Student: The target is the sulfur carrier protein ThiS from Vibrio: MIQIFVNGQSLETIPNTSIRDLLRHLKIDQLGTAVALNQSVVPKSQWGEIELKEQDNLVTFHAVAGG

The starting design is a 94-residue minibinder: SAAQAEAVIKVLGAGLEEDAKEGAFSGDPEELTEEFIELLRARDAKGVGRFLKKHVKPEEKNAILSFLRAGREQFKNMVPDLARVLEEAYAEFQ

Co-folded model of the target and the binder:
Amino acid sequence: MIQIFVNGQSLETIPNTSIRDLLRHLKIDQLGTAVALNQSVVPKSQWGEIELKEQDNLVTFHAVAGG
Amino acid sequence: SAAQAEAVIKVLGAGLEEDAKEGAFSGDPEELTEEFIELLRARDAKGVGRFLKKHVKPEEKNAILSFLRAGREQFKNMVPDLARVLEEAYAEFQ
């Protein structure tokens, strides 16, 4: 297990978890979501390729208009 | 913390840039995004409001108001000073 931070909250996940896997597990709607990993924006095309590491800091923002 | 605030500013900027690329703003998306980010770093709520009045197309006003509300609601506990900036910018822009 590794420890990461998502939107200021600590959680544990398995090694080799991708950003996309994490968003899916947290049930975060990927449409209309922006993600920063360690203060750098990560384009959606890279979410499946980037694996989370111990102490990574992820911030997400979802602002889909309308609902 | 300062690191959390910067991360939040960056995702807000990315969200704004996406709206700009979809045509919600008059101007170049990259330049608009950088100006927005700098105003947030400065915590200049009235500056954000004036920026939005100047650049947001009238038909997109409600979408941008929703953006500001979403950011304020999501980040009010994590970065309360930025959430207040978004709230005050909302009042100025509305």
């Amino acid at each position: 297990m590794i420890q990461i931070f998502v939107n200021g909250q600590s959680l544990e996940t398995i090694p080799n978890t991708s950003i996309r896997d994490l968003l899916r597990h947290l049930k975060i709607d990927q449409l209309g979501t922006a993600v920063a990993l360690n203060q750098s924006v990560v384009p959606k095309s890279q979410w499946g390729e980037i694996e989370l590491k111990e102490q990574d800091n992820l911030v997400t923002f979802h602002a889909v208009a309308g609902g | 913390s300062a690191a959390q605030a910067e991360a939040v500013i960056k995702v807000l900027g990315a969200g704004l840039e996406e709206d700009a690329k979809e045509g919600a703003f008059s101007g170049d998306p990259e330049e608009l995004t950088e100006e927005f980010i700098e105003l947030l770093r400065a915590r200049d709520a009235k500056g954000v409001g004036r920026f939005l009045k100047k650049h947001v197309k009238p038909e997109e006003k409600n979408a941008i108001l929703s953006f500001l509300r979403a950011g304020r609601e999501q980040f009010k506990n994590m970065v309360p000073d930025l959430a207040r900036v978004l709230e005050e910018a909302y009042a100025e822009f509305q």

Where do they meet?

Tutor: Mostly on the target's strands, around Ala34, Val35, Ala36, Val59 and Phe61, with loop residues Asn7, Gln39 and Val41 alongside. The binder covers this largely nonpolar surface with helices 1 and 4. All the structures and binding effects here are computed, not measured.

Student: Weaker or stronger: the binder with Gly15Ile?

Tutor: Stronger, by prediction. Gly15, on helix 1, only grazes target Ala34, whereas isoleucine rests against both Ala34 and Phe61 of the target. The gain probably comes from covering nonpolar surface that glycine cannot reach. This mutant becomes the incumbent, the design on which further edits are made.

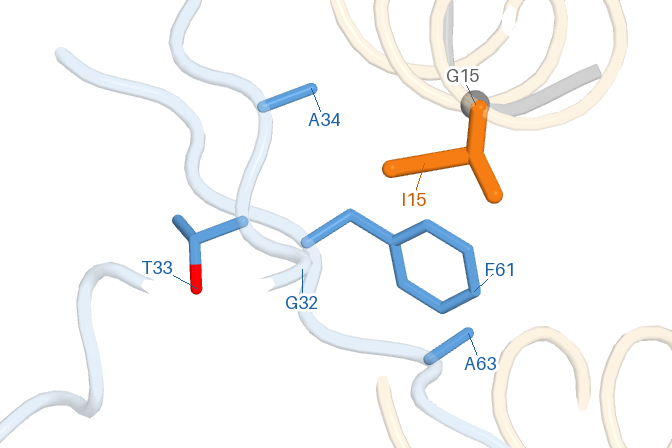
Gly15Ile near target Ala34 and Phe61, with the old residue in gray, the new side chain in orange and target residues in blue. Throughout, dashed lines are the polar contacts of just the one model drawn; the discussion ignores those that don't recur across predictions.

Student: Gln74Met/Phe75Tyr would impair recognition of the target. True?

Tutor: True, predicted recognition is badly impaired, so the incumbent stays. On helix 4, Met74 still touches target Phe61 but loses glutamine's hydrogen bond to the target's Thr60 backbone. Tyr75 bonds to that backbone and keeps the ring contacts with target Val59 and Phe61, while binder Met78 loses Val59. Burying a hydroxyl may cost more than its bond repays, though either edit could be responsible.

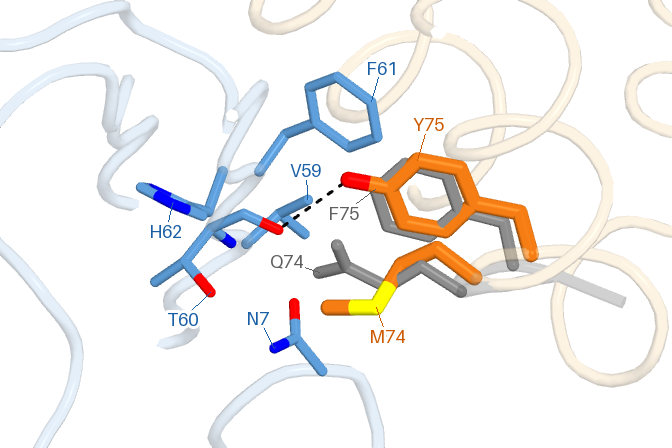
Gln74Met and Phe75Tyr beside target Val59, Thr60 and Phe61.

Student: True or false: Ala3Leu/Ala63Asp would outperform the incumbent.

Tutor: False, the two are predicted to tie, and neither edit is kept. Leu3 on helix 1 meets target Gln39 just as alanine does. On helix 4, binder Ala63 has no lasting contact, and aspartate merely brushes target Gly66.

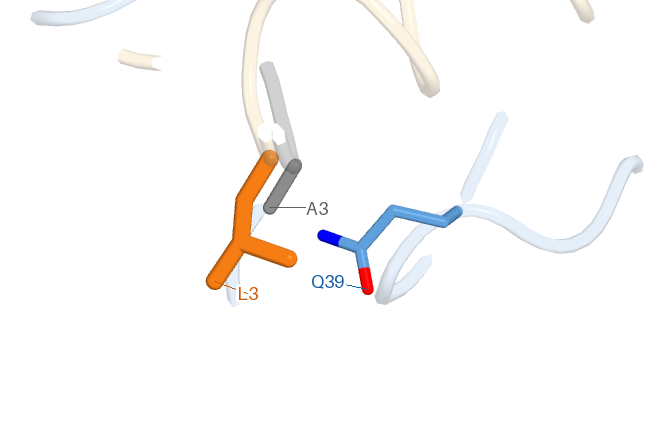
Ala3Leu beside target Gln39.

Student: Is Leu12Tyr likely to gain or lose affinity?

Tutor: It is predicted to lose a great deal, and is dropped. Leu12 on helix 1 lies against target Phe61, while the mutant yields no reliable bound arrangement. A larger ring with a polar tip may not fit there, but there are no dependable new contacts to confirm that.

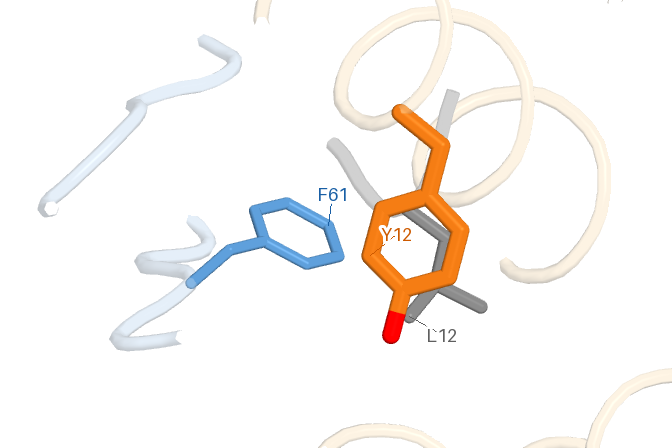
Leu12Tyr beside target Phe61.

Student: Does Glu6Tyr/Ala7Asp show enhanced affinity over the incumbent?

Tutor: No, predicted affinity is diminished, and the incumbent stands. On helix 1, Tyr6 reaches target Gln39, where glutamate has no steady partner. Asp7 retains alanine's contacts with target Gln39 and Val59, adding hydrogen bonds to the target's Asn57 and Gln39 backbone. However, binder Lys10 trades its bond to that backbone for contact with target Val41, and binder Ala3 and Met78 lose target Gln39 and Val59, respectively. A charge beside nonpolar Val59 may also be costly.

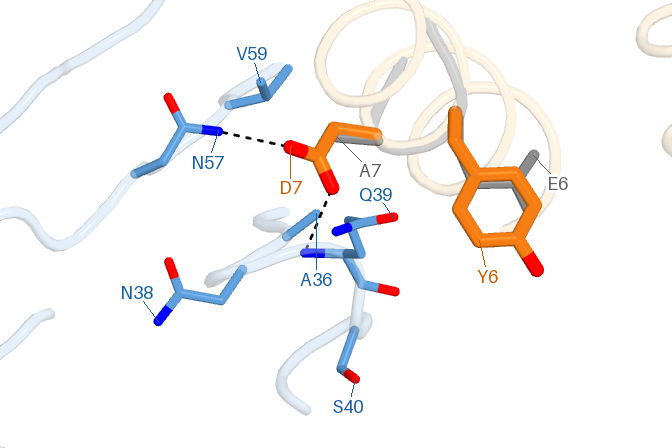
Glu6Tyr and Ala7Asp near target Gln39, Asn57 and Val59.

Student: Does Val11Ile/Ala63Val tend to improve or spoil binding?

Tutor: It spoils predicted binding severely and is discarded. Val11 on helix 1 nestles among target Ala34, Val35, Ala36, Val59 and Phe61. Isoleucine loses Ala34, and binder Lys10 loses its hydrogen bond, although binder Gln74 gains contact with target His62. Since Val63 only skims target Gly66, crowding at position 11 is the likelier cause, but the edits are not separated.

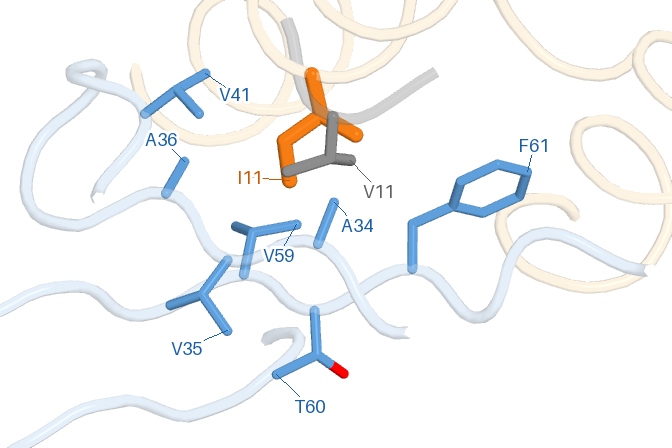
Val11Ile among target Ala34, Val35, Ala36, Val59 and Phe61.

Student: Weaker or stronger with Lys10Thr/Ala14Val?

Tutor: Much weaker in the prediction, so neither helix 1 edit is kept. Thr10 preserves the bond to the target's Gln39 backbone and adds contact with target Ala36 and Val41. Val14 keeps alanine's contact with target Val41 and adds Ala34. Binder Ala3 loses target Gln39, but the contacts do not explain so large a drop.

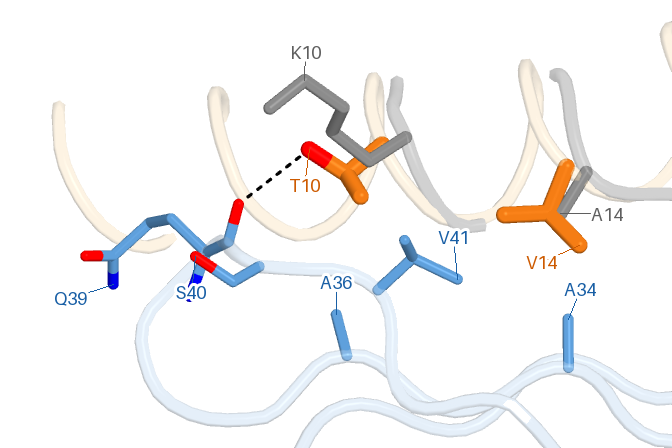
Lys10Thr and Ala14Val near target Ala34, Ala36, Gln39 and Val41.

Student: Val48Ile/Ala63Lys would impair recognition. True?

Tutor: Not true; predicted recognition improves, and this becomes the incumbent. Neither position 48, on helix 3, nor position 63 holds a steady target contact before or after, and binder Val11 loses contact with target Val59. The interface offers no explanation for the gain.

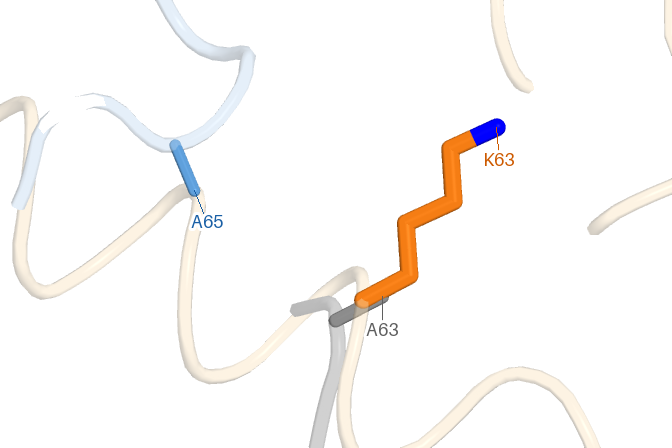
Ala63Lys with target Ala65.

Student: True or false: Gln4Asn/Met78Leu would outperform the incumbent.

Tutor: True, it is predicted to bind better, and both edits are carried forward. On helix 1, Gln4 hardly reaches target Gly8, whereas the shorter asparagine hydrogen-bonds to target Asn57. On helix 4, Leu78 keeps methionine's contact with target Asn7 but gives up Val59. The new bond is a plausible contributor, though leucine may help too.

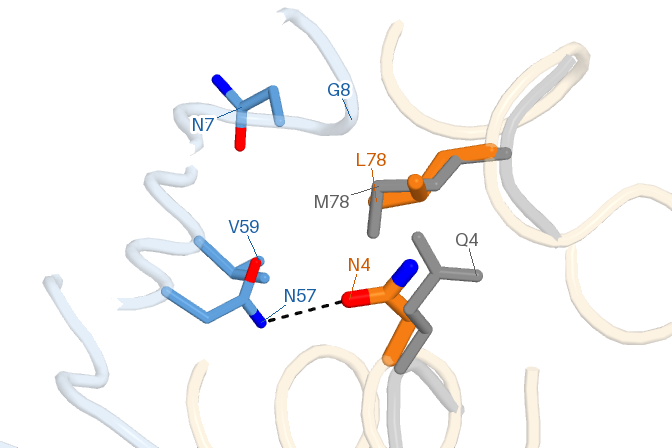
Gln4Asn and Met78Leu near target Asn7, Gly8, Asn57 and Val59.

Student: Assess whether Leu12Lys/Gln74Tyr is likely to gain or lose affinity.

Tutor: A large loss is expected, so the incumbent remains. There, Leu12 and Gln74 both touch target Phe61, and Gln74 now bonds to the target's His62 backbone. The mutant cannot be placed on the target with confidence. Lysine brings charge to a nonpolar contact and tyrosine removes the bonding amide, so either could do harm.

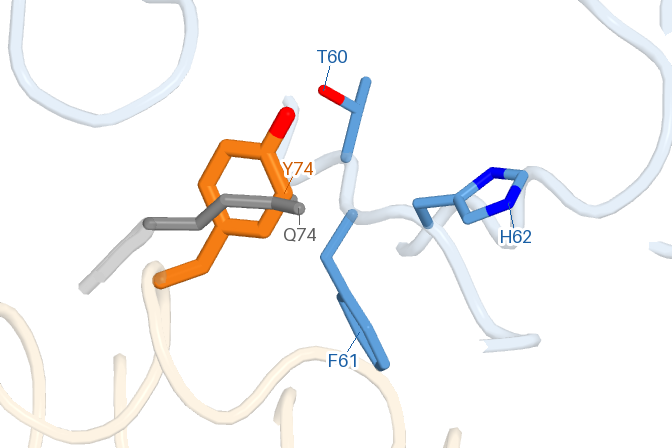
Gln74Tyr beside target Thr60, Phe61 and His62.

Student: Does Lys63Tyr enhance affinity over the incumbent?

Tutor: No, computed affinity is comparable, and lysine stays. Lys63 just brushes target Gly66 in this incumbent. Tyrosine lies against target Ala65 and Gly66, and binder Ile15 picks up target Thr33. The target's tail may be too flexible to reward extra contact.

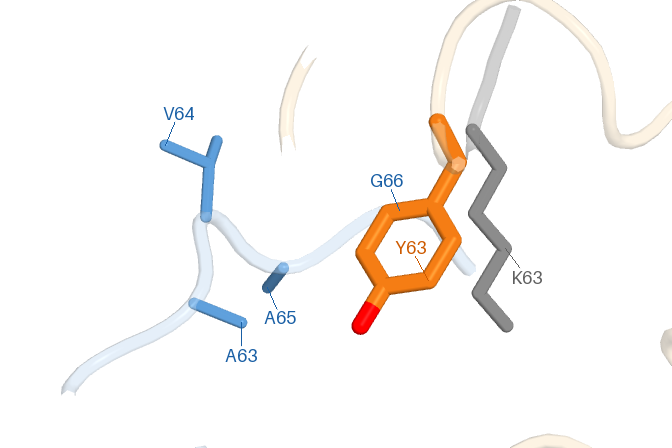
Lys63Tyr near target Ala65 and Gly66.

Student: Would Ala14Val/Phe67Ile improve or spoil binding?

Tutor: It seems to do neither in the prediction, and is not adopted. Val14 again adds target Ala34 to its Val41 contact. Ile67 on helix 4 keeps phenylalanine's contact with target Phe61, and both it and binder Ile15 reach target Ala63. Valine is tolerated at 14 here, which casts suspicion on Lys10Thr in the earlier pair without proving it responsible.

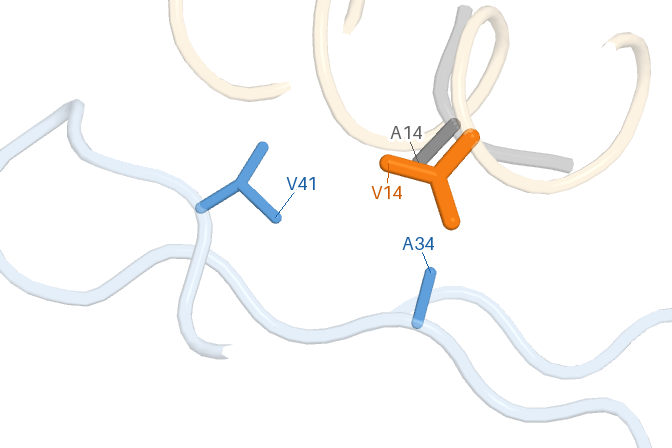
Ala14Val beside target Ala34 and Val41.

Student: Weaker or stronger: the Lys10Asn/Phe75Ile mutant?

Tutor: Weaker, as modelled, so the incumbent holds. Asn10 preserves the bond to the target's Gln39 backbone. Ile75 keeps target Phe61 but loses Val59, and binder Ala70 comes away from Phe61. Binder Ile15 and Leu78 gain target Ala63 and Val59, respectively, apparently without compensating. The phenyl ring may span that strand better, though losing lysine could also matter.

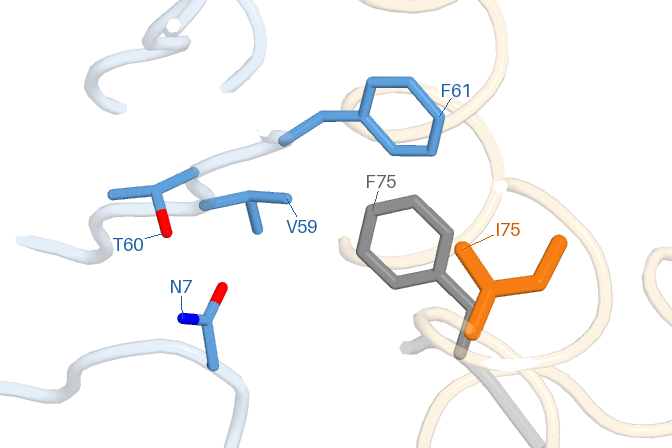
Phe75Ile near target Val59 and Phe61.

Student: Ile15Leu/Phe75Val would impair recognition. True?

Tutor: True, predicted recognition falls sharply, and the mutant is set aside. Leu15 touches target Ala34 and Phe61 as isoleucine does, but Val75 loses its hold on both Val59 and Phe61 of the target. Binder Lys63 and Leu78 gain target Gly67 and Val59, respectively. A gap left by the ring is the simplest inference, although leucine's different shape may contribute.

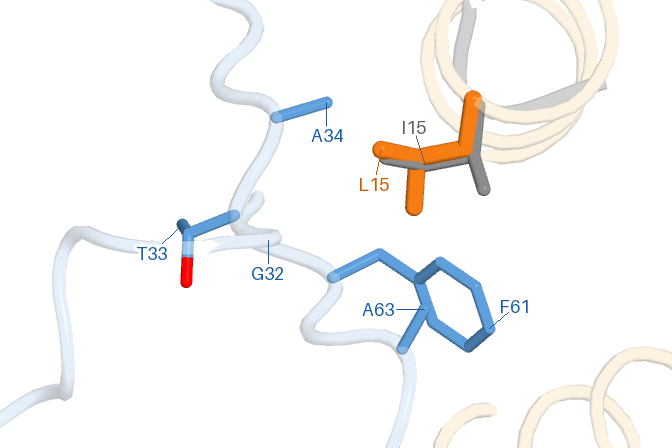
Ile15Leu near target Ala34 and Phe61.

Student: True or false: Leu78Tyr would outperform the incumbent.

Tutor: False, a tie is predicted, and leucine is retained. Tyrosine extends the contact with target Asn7 to Gly8 and Val59, while binder Val11 and Ile15 gain target Val59 and Thr33, respectively. Binder Asn4 loses its bond to target Asn57, so gains and losses may cancel.

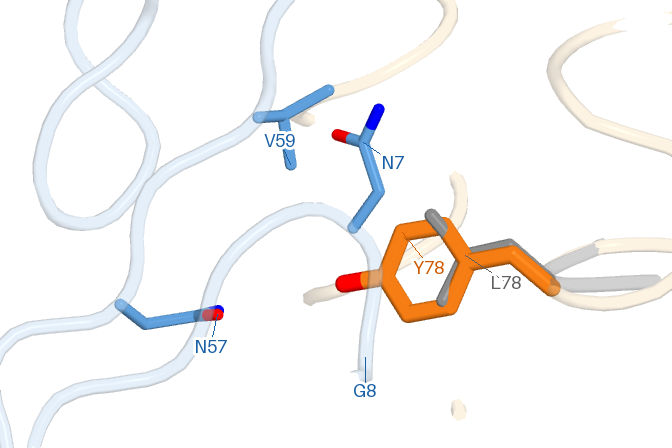
Leu78Tyr near target Asn7, Gly8, Asn57 and Val59.

Student: Is Ile48Val/Lys63Ala likely to gain or lose affinity?

Tutor: Likely neither; predicted affinity holds, and the incumbent is unchanged. Position 48 has no steady target contact either way, and alanine at 63 gives up only a faint touch on target Gly66. This reverses an earlier favorable pair at no evident cost, so that benefit is uncertain or depends on the surrounding sequence.

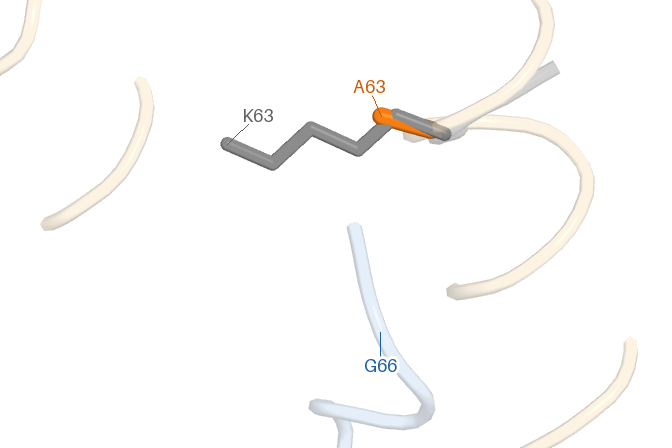
Lys63Ala with target Gly66.

Student: Which design is best overall?

Tutor: The one carrying Gln4Asn/Gly15Ile/Val48Ile/Ala63Lys/Met78Leu, which has a confidently modelled interface and is predicted to bind far better than the start: SAANAEAVIKVLGAILEEDAKEGAFSGDPEELTEEFIELLRARDAKGIGRFLKKHVKPEEKNKILSFLRAGREQFKNLVPDLARVLEEAYAEFQ

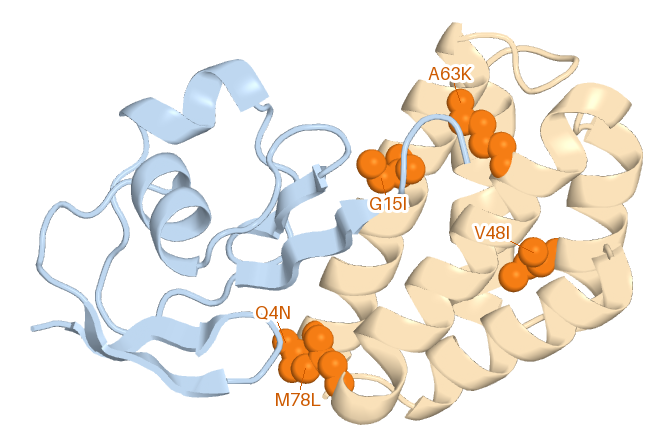
The final complex, with the target in pale blue, the binder in pale orange and side chains that differ from the start as orange spheres.

Student: What does this target want from a binder?

Tutor: The predictions favor closely fitted nonpolar side chains around target Phe61 and Ala34. Helix 1 supplies Val11, Leu12 and Ile15, the last being the only gain traced to a single edit. Helix 4 supplies Ala70, a hydrophobic residue at 67, and Phe75 spanning target Val59 and Phe61. Around that patch, the favored design has hydrogen bonds from binder Asn4 to target Asn57, and from binder Lys10 and Gln74 to the target backbone.

The predictions argue against tyrosine at binder position 12. With less certainty, because the edits come in pairs, they also disfavor charge at 7 or 12, extra bulk at 11, and replacing Lys10, Gln74 or Phe75. Larger side chains at 3, 63 and 78 bring no consistent predicted benefit, even where they touch more of the target.